Tuning an antibody Fv against rrc-1

The target is rrc-1, a GTPase-activating protein from Caenorhabditis elegans: LELTDLYMRTGKKVPVIVEKCCASIEDQGIVTGIYRQCGIQSNIQRLRAKFDSGAEPDLHEFGQRDIYSVSSLLKQYFRQLPNPLFTYQAYPKLIEAFEKEDSLSEKVESLRFSLETMPEAHYRTAKFLMEHLTRLCKSKSLTDMTSKNLAIVWSPNLFRPPPTLNGADTHLLSGLNVHTAICDFFIENSESLF

The starting design is an antibody Fv: VH: QVQLVQSGSELKKPGASVKVSCKASGYTFTDYYMNWVRQAPGQGLEWMGEIDTDTGKPNYADDFTGRFVFSLDTSVSTAYLQISSLKAEDTAVYYCAREDFTDLGYYFDYWGQGTLVTVSS VL: DIVMTQSPDSLAVSLGERATINCKSSQSVLFQPNNRNYLAWYQQKPGQPPKLLIYWASTRESGVPDRFSGSGSGTDFTLTISSLQAEDVAVYYCQQYYNFITFGQGTKLEIK

Folding the sequences together gives this model.
Amino acid sequence: LELTDLYMRTGKKVPVIVEKCCASIEDQGIVTGIYRQCGIQSNIQRLRAKFDSGAEPDLHEFGQRDIYSVSSLLKQYFRQLPNPLFTYQAYPKLIEAFEKEDSLSEKVESLRFSLETMPEAHYRTAKFLMEHLTRLCKSKSLTDMTSKNLAIVWSPNLFRPPPTLNGADTHLLSGLNVHTAICDFFIENSESLF
Amino acid sequence: QVQLVQSGSELKKPGASVKVSCKASGYTFTDYYMNWVRQAPGQGLEWMGEIDTDTGKPNYADDFTGRFVFSLDTSVSTAYLQISSLKAEDTAVYYCAREDFTDLGYYFDYWGQGTLVTVSS
Amino acid sequence: DIVMTQSPDSLAVSLGERATINCKSSQSVLFQPNNRNYLAWYQQKPGQPPKLLIYWASTRESGVPDRFSGSGSGTDFTLTISSLQAEDVAVYYCQQYYNFITFGQGTKLEIK
């Protein structure tokens, strides 16, 4: 289900699964390798089934069992969006703005402009997620997860090149490196970007 | 005290259907996943799958995705296993088993007494 | 699927002697982040449903005699009965719950 369609059906700009999982991670997930370590597959499947049924599970109990299943599910949710979080439509502009050789303030301004072109549900969910990851970086001494470490594990779930760029897949191998770099930049600069 | 009481043994012909019940008591039925386990005569234990008693959503093991259907009636705290198009190889004892989802694992602390289903022509 | 293989398939042990049953998984059932082995042991006496003995590889279920103990980690696990009693005649199963559920094929324990 696309984020915009979910917003139109529910009136919620940030999906319940995103809100609940982020809160759970901030409560119980200040642990070594959060978002890097994979949860147990059966726990992930049970948790996914609860959310897919429309139930709102008590994530405190799931997190006590396996908090890494909560973080794994959240990454999976974003990976499976039909239009990725930062959208196919904004993708070329975001990459171009990030790669342009200019000052930090000009880069922030260009990225901010491009982010604001995204549909409201995408913009609000991106803001929520990036702010969550920024807060999580404050606990890097406990988690061993710096902003760069978080960007490495998150960027494959947030950015996909548009399907019309299939012939450009080889130049997008360098773009995969830029996905990590731009994600790291978003985490480090979320306050000025959103 | 936790108790799982299953329906009595069944003798069926190939092609028929059977529905095994498992009535739970002594705990809040919807707080715990219910599991079904098969044991063919002289054979070991085989996990068939689970059902979320809160949502009614089943999850079947790969070998059991066809003729086997899990269901519930939460008003009487009862889980059901239905087997359609019975074959001779379905002859087995079928157990229900409770898993404490809130206890950090998929191990089974209480089992029903078992229901023998015999399929013979 | 994680395949659980027990050895031996059957054994006979004299009363009061030590019985050892091994269980090997095709993949590790140790979840590194919580350092727990997702492994349980069950006893099944003739005509009865299985009974839980051990969970988390080494934790004894309430009411299970002290002579039963579990050990091992990762892929290799052992159930030990330190001094065999007549009532311990049963088939013993290991079970992983790391990725859904699979059981070992069972080990029949008899009095020699």
């Amino acid at each position: 289900l696309e984020l915009t369609d979910l917003y139109m059906r529910t009136g919620k700009k940030v999906p319940v699964i995103v809100e609940k999982c982020c809160a759970s991670i901030e409560d119980q997930g200040i642990v070594t390798g959060i978002y890097r370590q994979c949860g147990i597959q059966s726990n992930i499947q049970r948790l996914r089934a609860k959310f897919d049924s429309g139930a709102e599970p008590d994530l405190h109990e799931f997190g006590q069992r396996d908090i890494y299943s909560v973080s794994s599910l959240l990454k999976q949710y974003f990976r499976q969006l039909p239009n990725p979080l930062f959208t196919y439509q904004a993708y070329p502009k975001l990459i171009e703005a990030f790669e342009k050789e200019d000052s930090l303030s000009e880069k922030v301004e260009s990225l901010r402009f491009s982010l604001e072109t995204m549909p409201e549900a995408h913009y609000r969910t991106a803001k929520f997620l990036m702010e969550h990851l920024t807060r999580l970086c404050k606990s890097k001494s406990l988690t061993d997860m710096t902003s760069k470490n978080l960007a490495i594990v998150w960027s494959p779930n947030l950015f996909r090149p548009p399907p019309t760029l299939n012939g450009a897949d080889t130049h997008l191998l360098s773009g995969l490196n830029v996905h990590t770099a731009i994600c790291d930049f978003f985490i480090e600069n979320s306050e000025s970007l959103f | 005290q936790v108790q799982l009481v299953q329906s009595g043994s069944e003798l069926k012909k190939p092609g028929a259907s059977v529905k095994v019940s498992c009535k739970a008591s002594g705990y809040t039925f919807t707080d715990y996943y219910m599991n079904w386990v098969r044991q063919a005569p002289g054979q070991g234990l085989e996990w068939m799958g689970e059902i979320d008693t809160d949502t009614g959503k089943p999850n079947y093991a790969d070998d059991f995705t066809g003729r086997f259907v899990f269901s519930l009636d939460t008003s009487v705290s009862t889980a059901y296993l239905q087997i359609s198009s019975l074959k001779a190889e379905d002859t087995a004892v079928y157990y229900c088993a409770r898993e404490d989802f809130t206890d950090l694992g998929y191990y089974f602390d209480y089992w029903g007494q078992g229901t023998l289903v015999t399929v013979s022509s | 699927d994680i395949v659980m293989t027990q050895s031996p398939d059957s054994l006979a042990v004299s009363l009061g002697e030590r019985a050892t049953i091994n269980c090997k998984s095709s993949q590790s059932v140790l979840f590194q982040p919580n350092n727990r082995n997702y492994l349980a042991w069950y006893q099944q006496k003739p005509g009865q449903p299985p009974k839980l003995l051990i969970y988390w590889a080494s934790t004894r279920e309430s009411g299970v005699p002290d002579r039963f103990s579990g050990s091992g980690s990762g892929t290799d696990f052992t159930l030990t009965i330190s001094s065999l009693q007549a009532e311990d005649v049963a088939v013993y199963y290991c079970q992983q719950y790391y990725n859904f559920i699979t059981f070992g094929q069972g080990t029949k324990l008899e009095i020699k």

All structures and binding changes here are computed predictions, not measurements. Residues are numbered sequentially along each chain; the antibody's are labelled VH or VL, and the rest are the target's.

At the start, VH E50 and VH E99 form salt bridges with target R46, while VH Y33 and VH Y106 rest against it. VH D52 and VH D54 pair with K50. From CDR-H3, VH F101 lies against F62 and R65, and VH L104 also meets R65. CDR-L1 covers Q37, G39, I40, D66 and Y68, and VL F100 in CDR-L3 sits on S42 and Q45. Each mutant is built on the best design so far, called the template.

1. VL Y97L/F100M: predicted binding deteriorates sharply versus the template. Of these CDR-L3 residues, VL F100 contacts S42 and Q45, while VL Y97 has no consistent partner. The mutant cannot be placed reliably on the target. Losing a flat ring at the interface or disturbing the loop's support could be responsible, and neither mutation is kept.

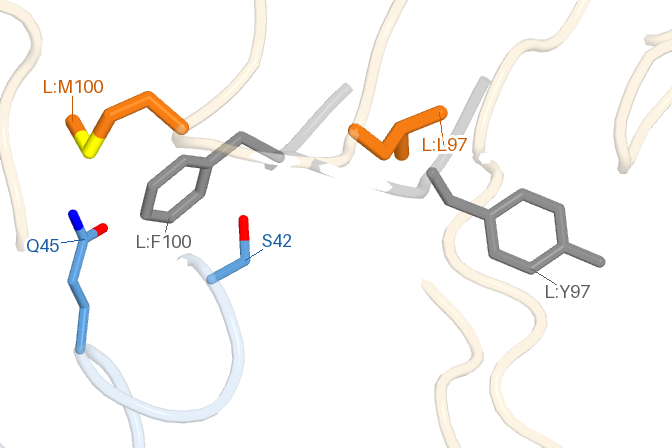
VL Y97L/F100M near S42 and Q45, with old side chains in gray, new ones in orange and target residues in blue. These views use one predicted model apiece and draw its polar contacts as dashes; the text goes by what most predictions agree on, which may be fewer bonds.

2. Grafting VH L104E and VL F100Y onto the template leaves its modelled grip about the same. The glutamate lies against R65 as the leucine does, without forming a salt bridge. The tyrosine shifts from S42 toward Q41 and hydrogen-bonds to Q41 and Q45, while VH F101 loses touch with F62. Gains and losses may cancel, and the template stays.

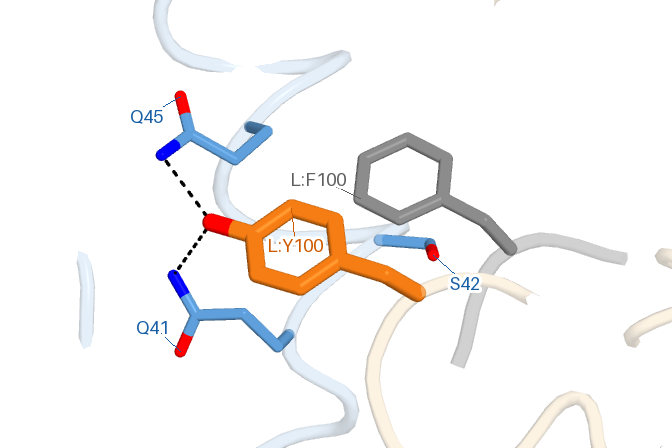
VL F100Y with target Q41, S42 and Q45.

3. With VH Y33D/K57Y in place, predicted binding is far weaker than for the template. The mutations remove a CDR-H1 ring from R46 and replace the CDR-H2 lysine beside A49 with a bulky aromatic. No dependable complex emerges to show which matters more, and both are dropped.

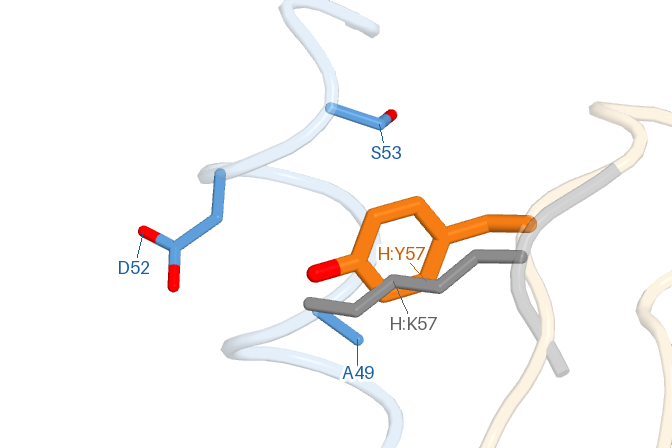
VH K57Y with target A49, D52 and S53.

4. Carrying VL R36K/F100W, the Fv is predicted to be a stronger binder than the template. Tryptophan keeps the contacts with S42 and Q45 and adds a hydrogen bond to Q45, something a phenylalanine ring has no donor for. VL position 36, in CDR-L1, has no regular target contact either way. The tryptophan is thus the likelier contributor, though it is not tested alone. Both mutations enter the template.

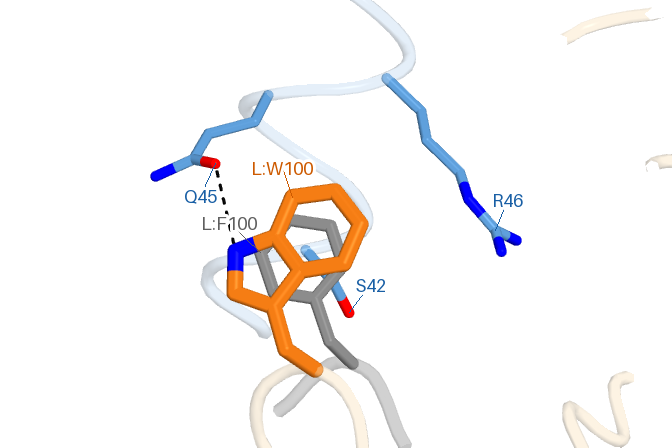
VL F100W with target S42, Q45 and R46.

5. Here's my read on VL P33D: probably a large loss in affinity, going by the prediction. This CDR-L1 proline rests on Y68, and the mutant has no trustworthy placement. Aspartate may loosen the loop while putting a charge against an aromatic surface. The proline stays.

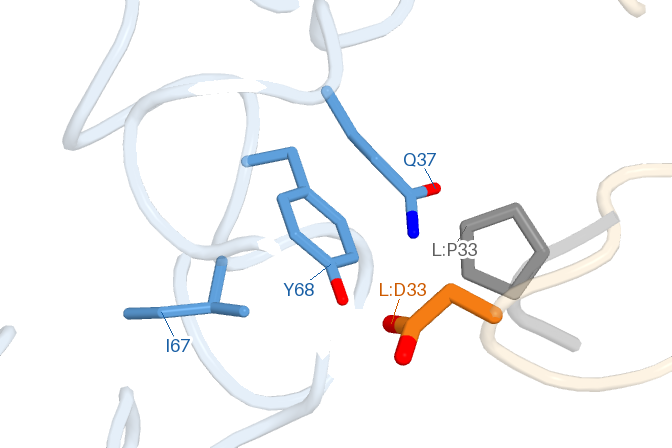
VL P33D with target Q37, I67 and Y68.

6. The modelled interaction between the target and the VL N99S mutant suffers badly. VL N99 only grazes Q41 and S42, and the mutant settles into no clear binding mode, so contacts do not explain a loss this large. The asparagine may help shape CDR-L3 next to VL W100, and it is retained.

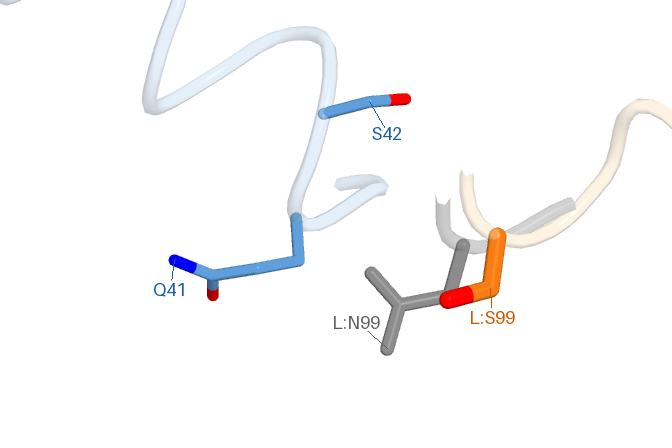
VL N99S with target Q41 and S42.

7. VH E99D with VL F31Y: predicted binding improves greatly over the template. The shorter acid in CDR-H3 preserves the salt bridge to R46. In CDR-L1, tyrosine still covers I40 and D66, reaches G39 and adds a hydrogen bond to D66, a natural partner for a hydroxyl. Elsewhere, VH T102 gains a backbone hydrogen bond to R65, and VH L104 meets F62. The two mutations' shares cannot be separated, and both carry forward.

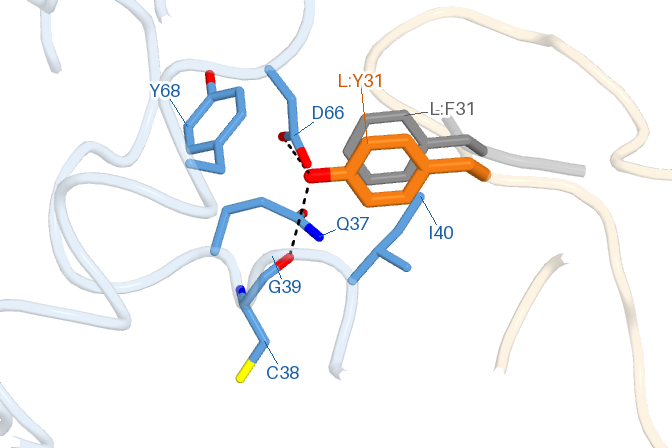
VL F31Y with target G39, I40, D66 and their neighbours.

8. Adding VH F101Y to the template leaves its predicted grip essentially unchanged. Either ring lies against R46 and F62, and tyrosine also touches K50. Its hydroxyl finds no hydrogen bond on the target, which may be why it adds little. Phenylalanine stays.

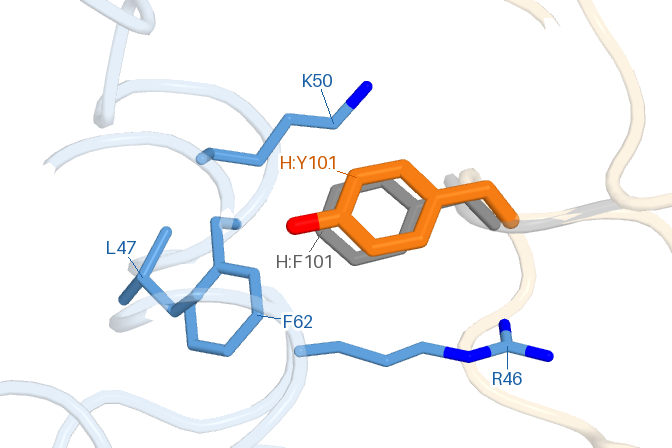
VH F101Y with target R46, L47, K50 and F62.

9. With VH Y33S in place, computed binding is about the same as for the template. Serine hardly reaches R46, where the ring sits in the template, and VH Y106 loses its hydrogen bonds to S42 and N43. New contacts may compensate, including a salt bridge from VH K57 to target D52. The ring looks dispensable in this setting, but the template is unchanged.

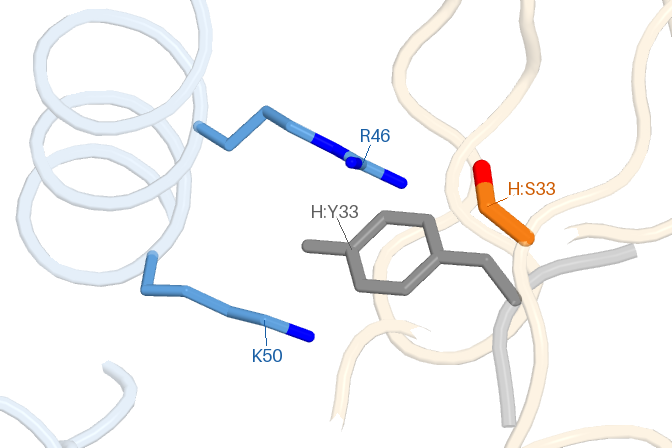
VH Y33S with target R46 and K50.

10. Carrying VL Y31F/W100M, the Fv is expected to bind far more weakly than the template. The mutations remove the groups that hydrogen-bond to D66 and Q45, along with the broad ring over S42, and no convincing complex is found. Both mutants with methionine at VL position 100 fare badly, which hints that a ring matters there, although each has a second mutation. This pair is discarded.

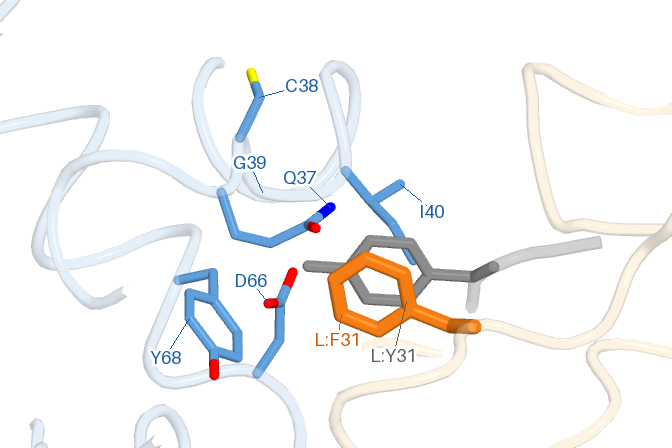
VL Y31F with target G39, I40, D66 and their neighbours.

11. My read on VH T102Y: a predicted gain in affinity. Threonine at this CDR-H3 position offers only a backbone hydrogen bond to R65. Tyrosine instead spreads over D58, E61 and F62 and hydrogen-bonds to the backbone of D58. Its long ring seems to reach a surface that threonine cannot, and it joins the template.

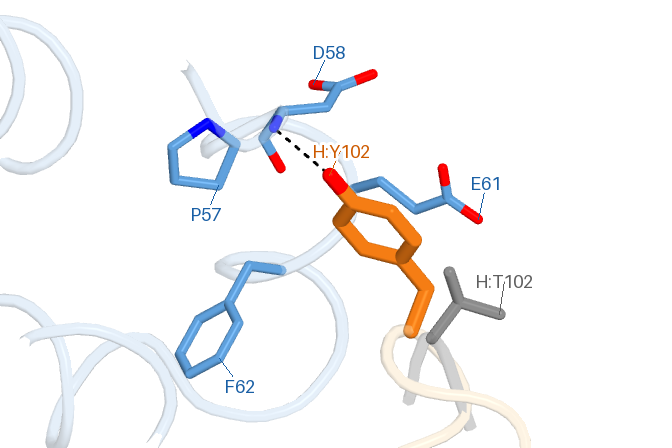
VH T102Y with target P57, D58, E61 and F62.

12. The predicted interaction between the target and the VH Y102R mutant suffers. Arginine might seem a match for acidic D58 and E61, but it forms no salt bridge with either. The tyrosine's contacts give way to a backbone hydrogen bond to R65, and VL Y98 comes away from I40. This patch apparently prefers a fitted ring to an opposite charge, so tyrosine remains.

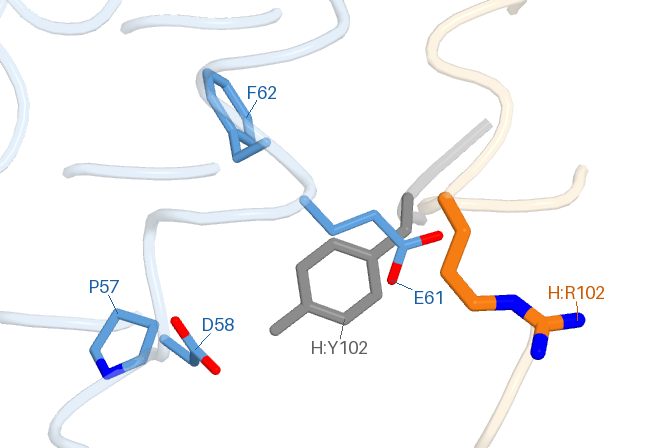
VH Y102R with target P57, D58, E61 and F62.

13. VH Y106S: modelled binding deteriorates versus the template. This CDR-H3 tyrosine presses against S42 and R46 and hydrogen-bonds to N43 and the backbone of S42 and N43. Serine manages only a hydrogen bond to R46. Since mutant 9 tolerates losing the tyrosine's hydrogen bonds, the missing bulk may be the greater cost. The mutation is not kept.

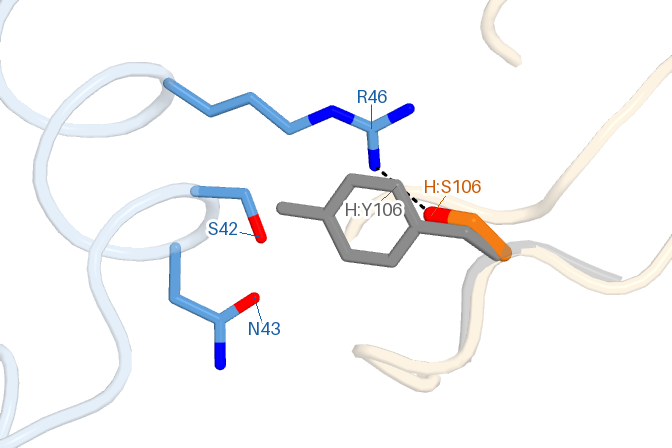
VH Y106S with target S42, N43 and R46.

14. Grafting VH F101Q onto the template leaves its expected grip much as it is. Glutamine trades ring contacts with R46, K50 and F62 for a hydrogen bond to K50. VH D54 also loses its salt bridge to K50, and VH Y102 lets go of D58. The contacts do not readily explain why this costs so little. The template stands.

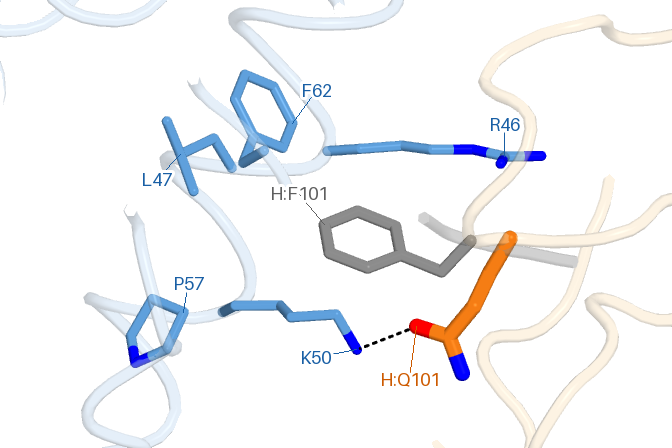
VH F101Q with target R46, K50, F62 and their neighbours.

The best design is mutant 11, which carries VH E99D/T102Y and VL F31Y/R36K/F100W. It has a confidently modelled interface and is predicted to bind far better than the start.

Its sequence is: VH: QVQLVQSGSELKKPGASVKVSCKASGYTFTDYYMNWVRQAPGQGLEWMGEIDTDTGKPNYADDFTGRFVFSLDTSVSTAYLQISSLKAEDTAVYYCARDDFYDLGYYFDYWGQGTLVTVSS VL: DIVMTQSPDSLAVSLGERATINCKSSQSVLYQPNNKNYLAWYQQKPGQPPKLLIYWASTRESGVPDRFSGSGSGTDFTLTISSLQAEDVAVYYCQQYYNWITFGQGTKLEIK

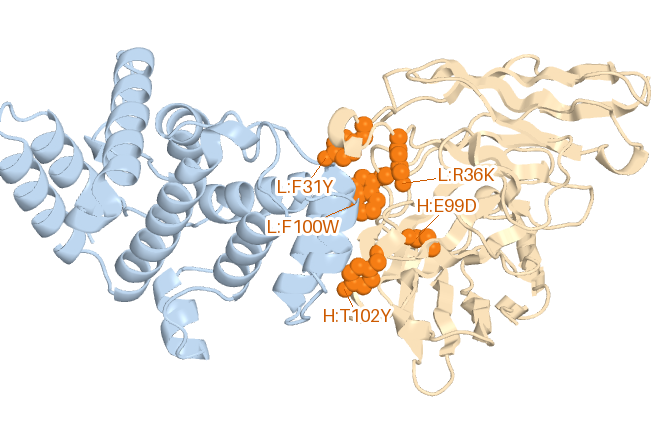
The final complex, with the target in pale blue, the Fv in pale orange and side chains that differ from the start as orange spheres.

So what does rrc-1 want from a binder? The predictions favor acids facing its basic helix, surrounded by aromatic side chains that can also hydrogen-bond. VH E50 and VH D99 pair with R46, and VH D52 and VH D54 with K50, although no mutant replaces these with neutral residues. The clearest preferences are for tyrosine at VH 102, over D58, E61 and F62, and at VH 106, beside S42, N43 and R46. VL Y31 against D66 and VL W100 against Q45 fit the same pattern, on evidence from paired mutations only.

The predictions also favor keeping VL P33 and VL N99, perhaps for loop shape, whereas VH 33 accepts serine and VH 101 accepts tyrosine or glutamine. They argue against arginine at VH 102, serine at VH 106 or VL 99, aspartate at VL 33, the VH Y33D/K57Y pair and, less certainly, methionine at VL 100.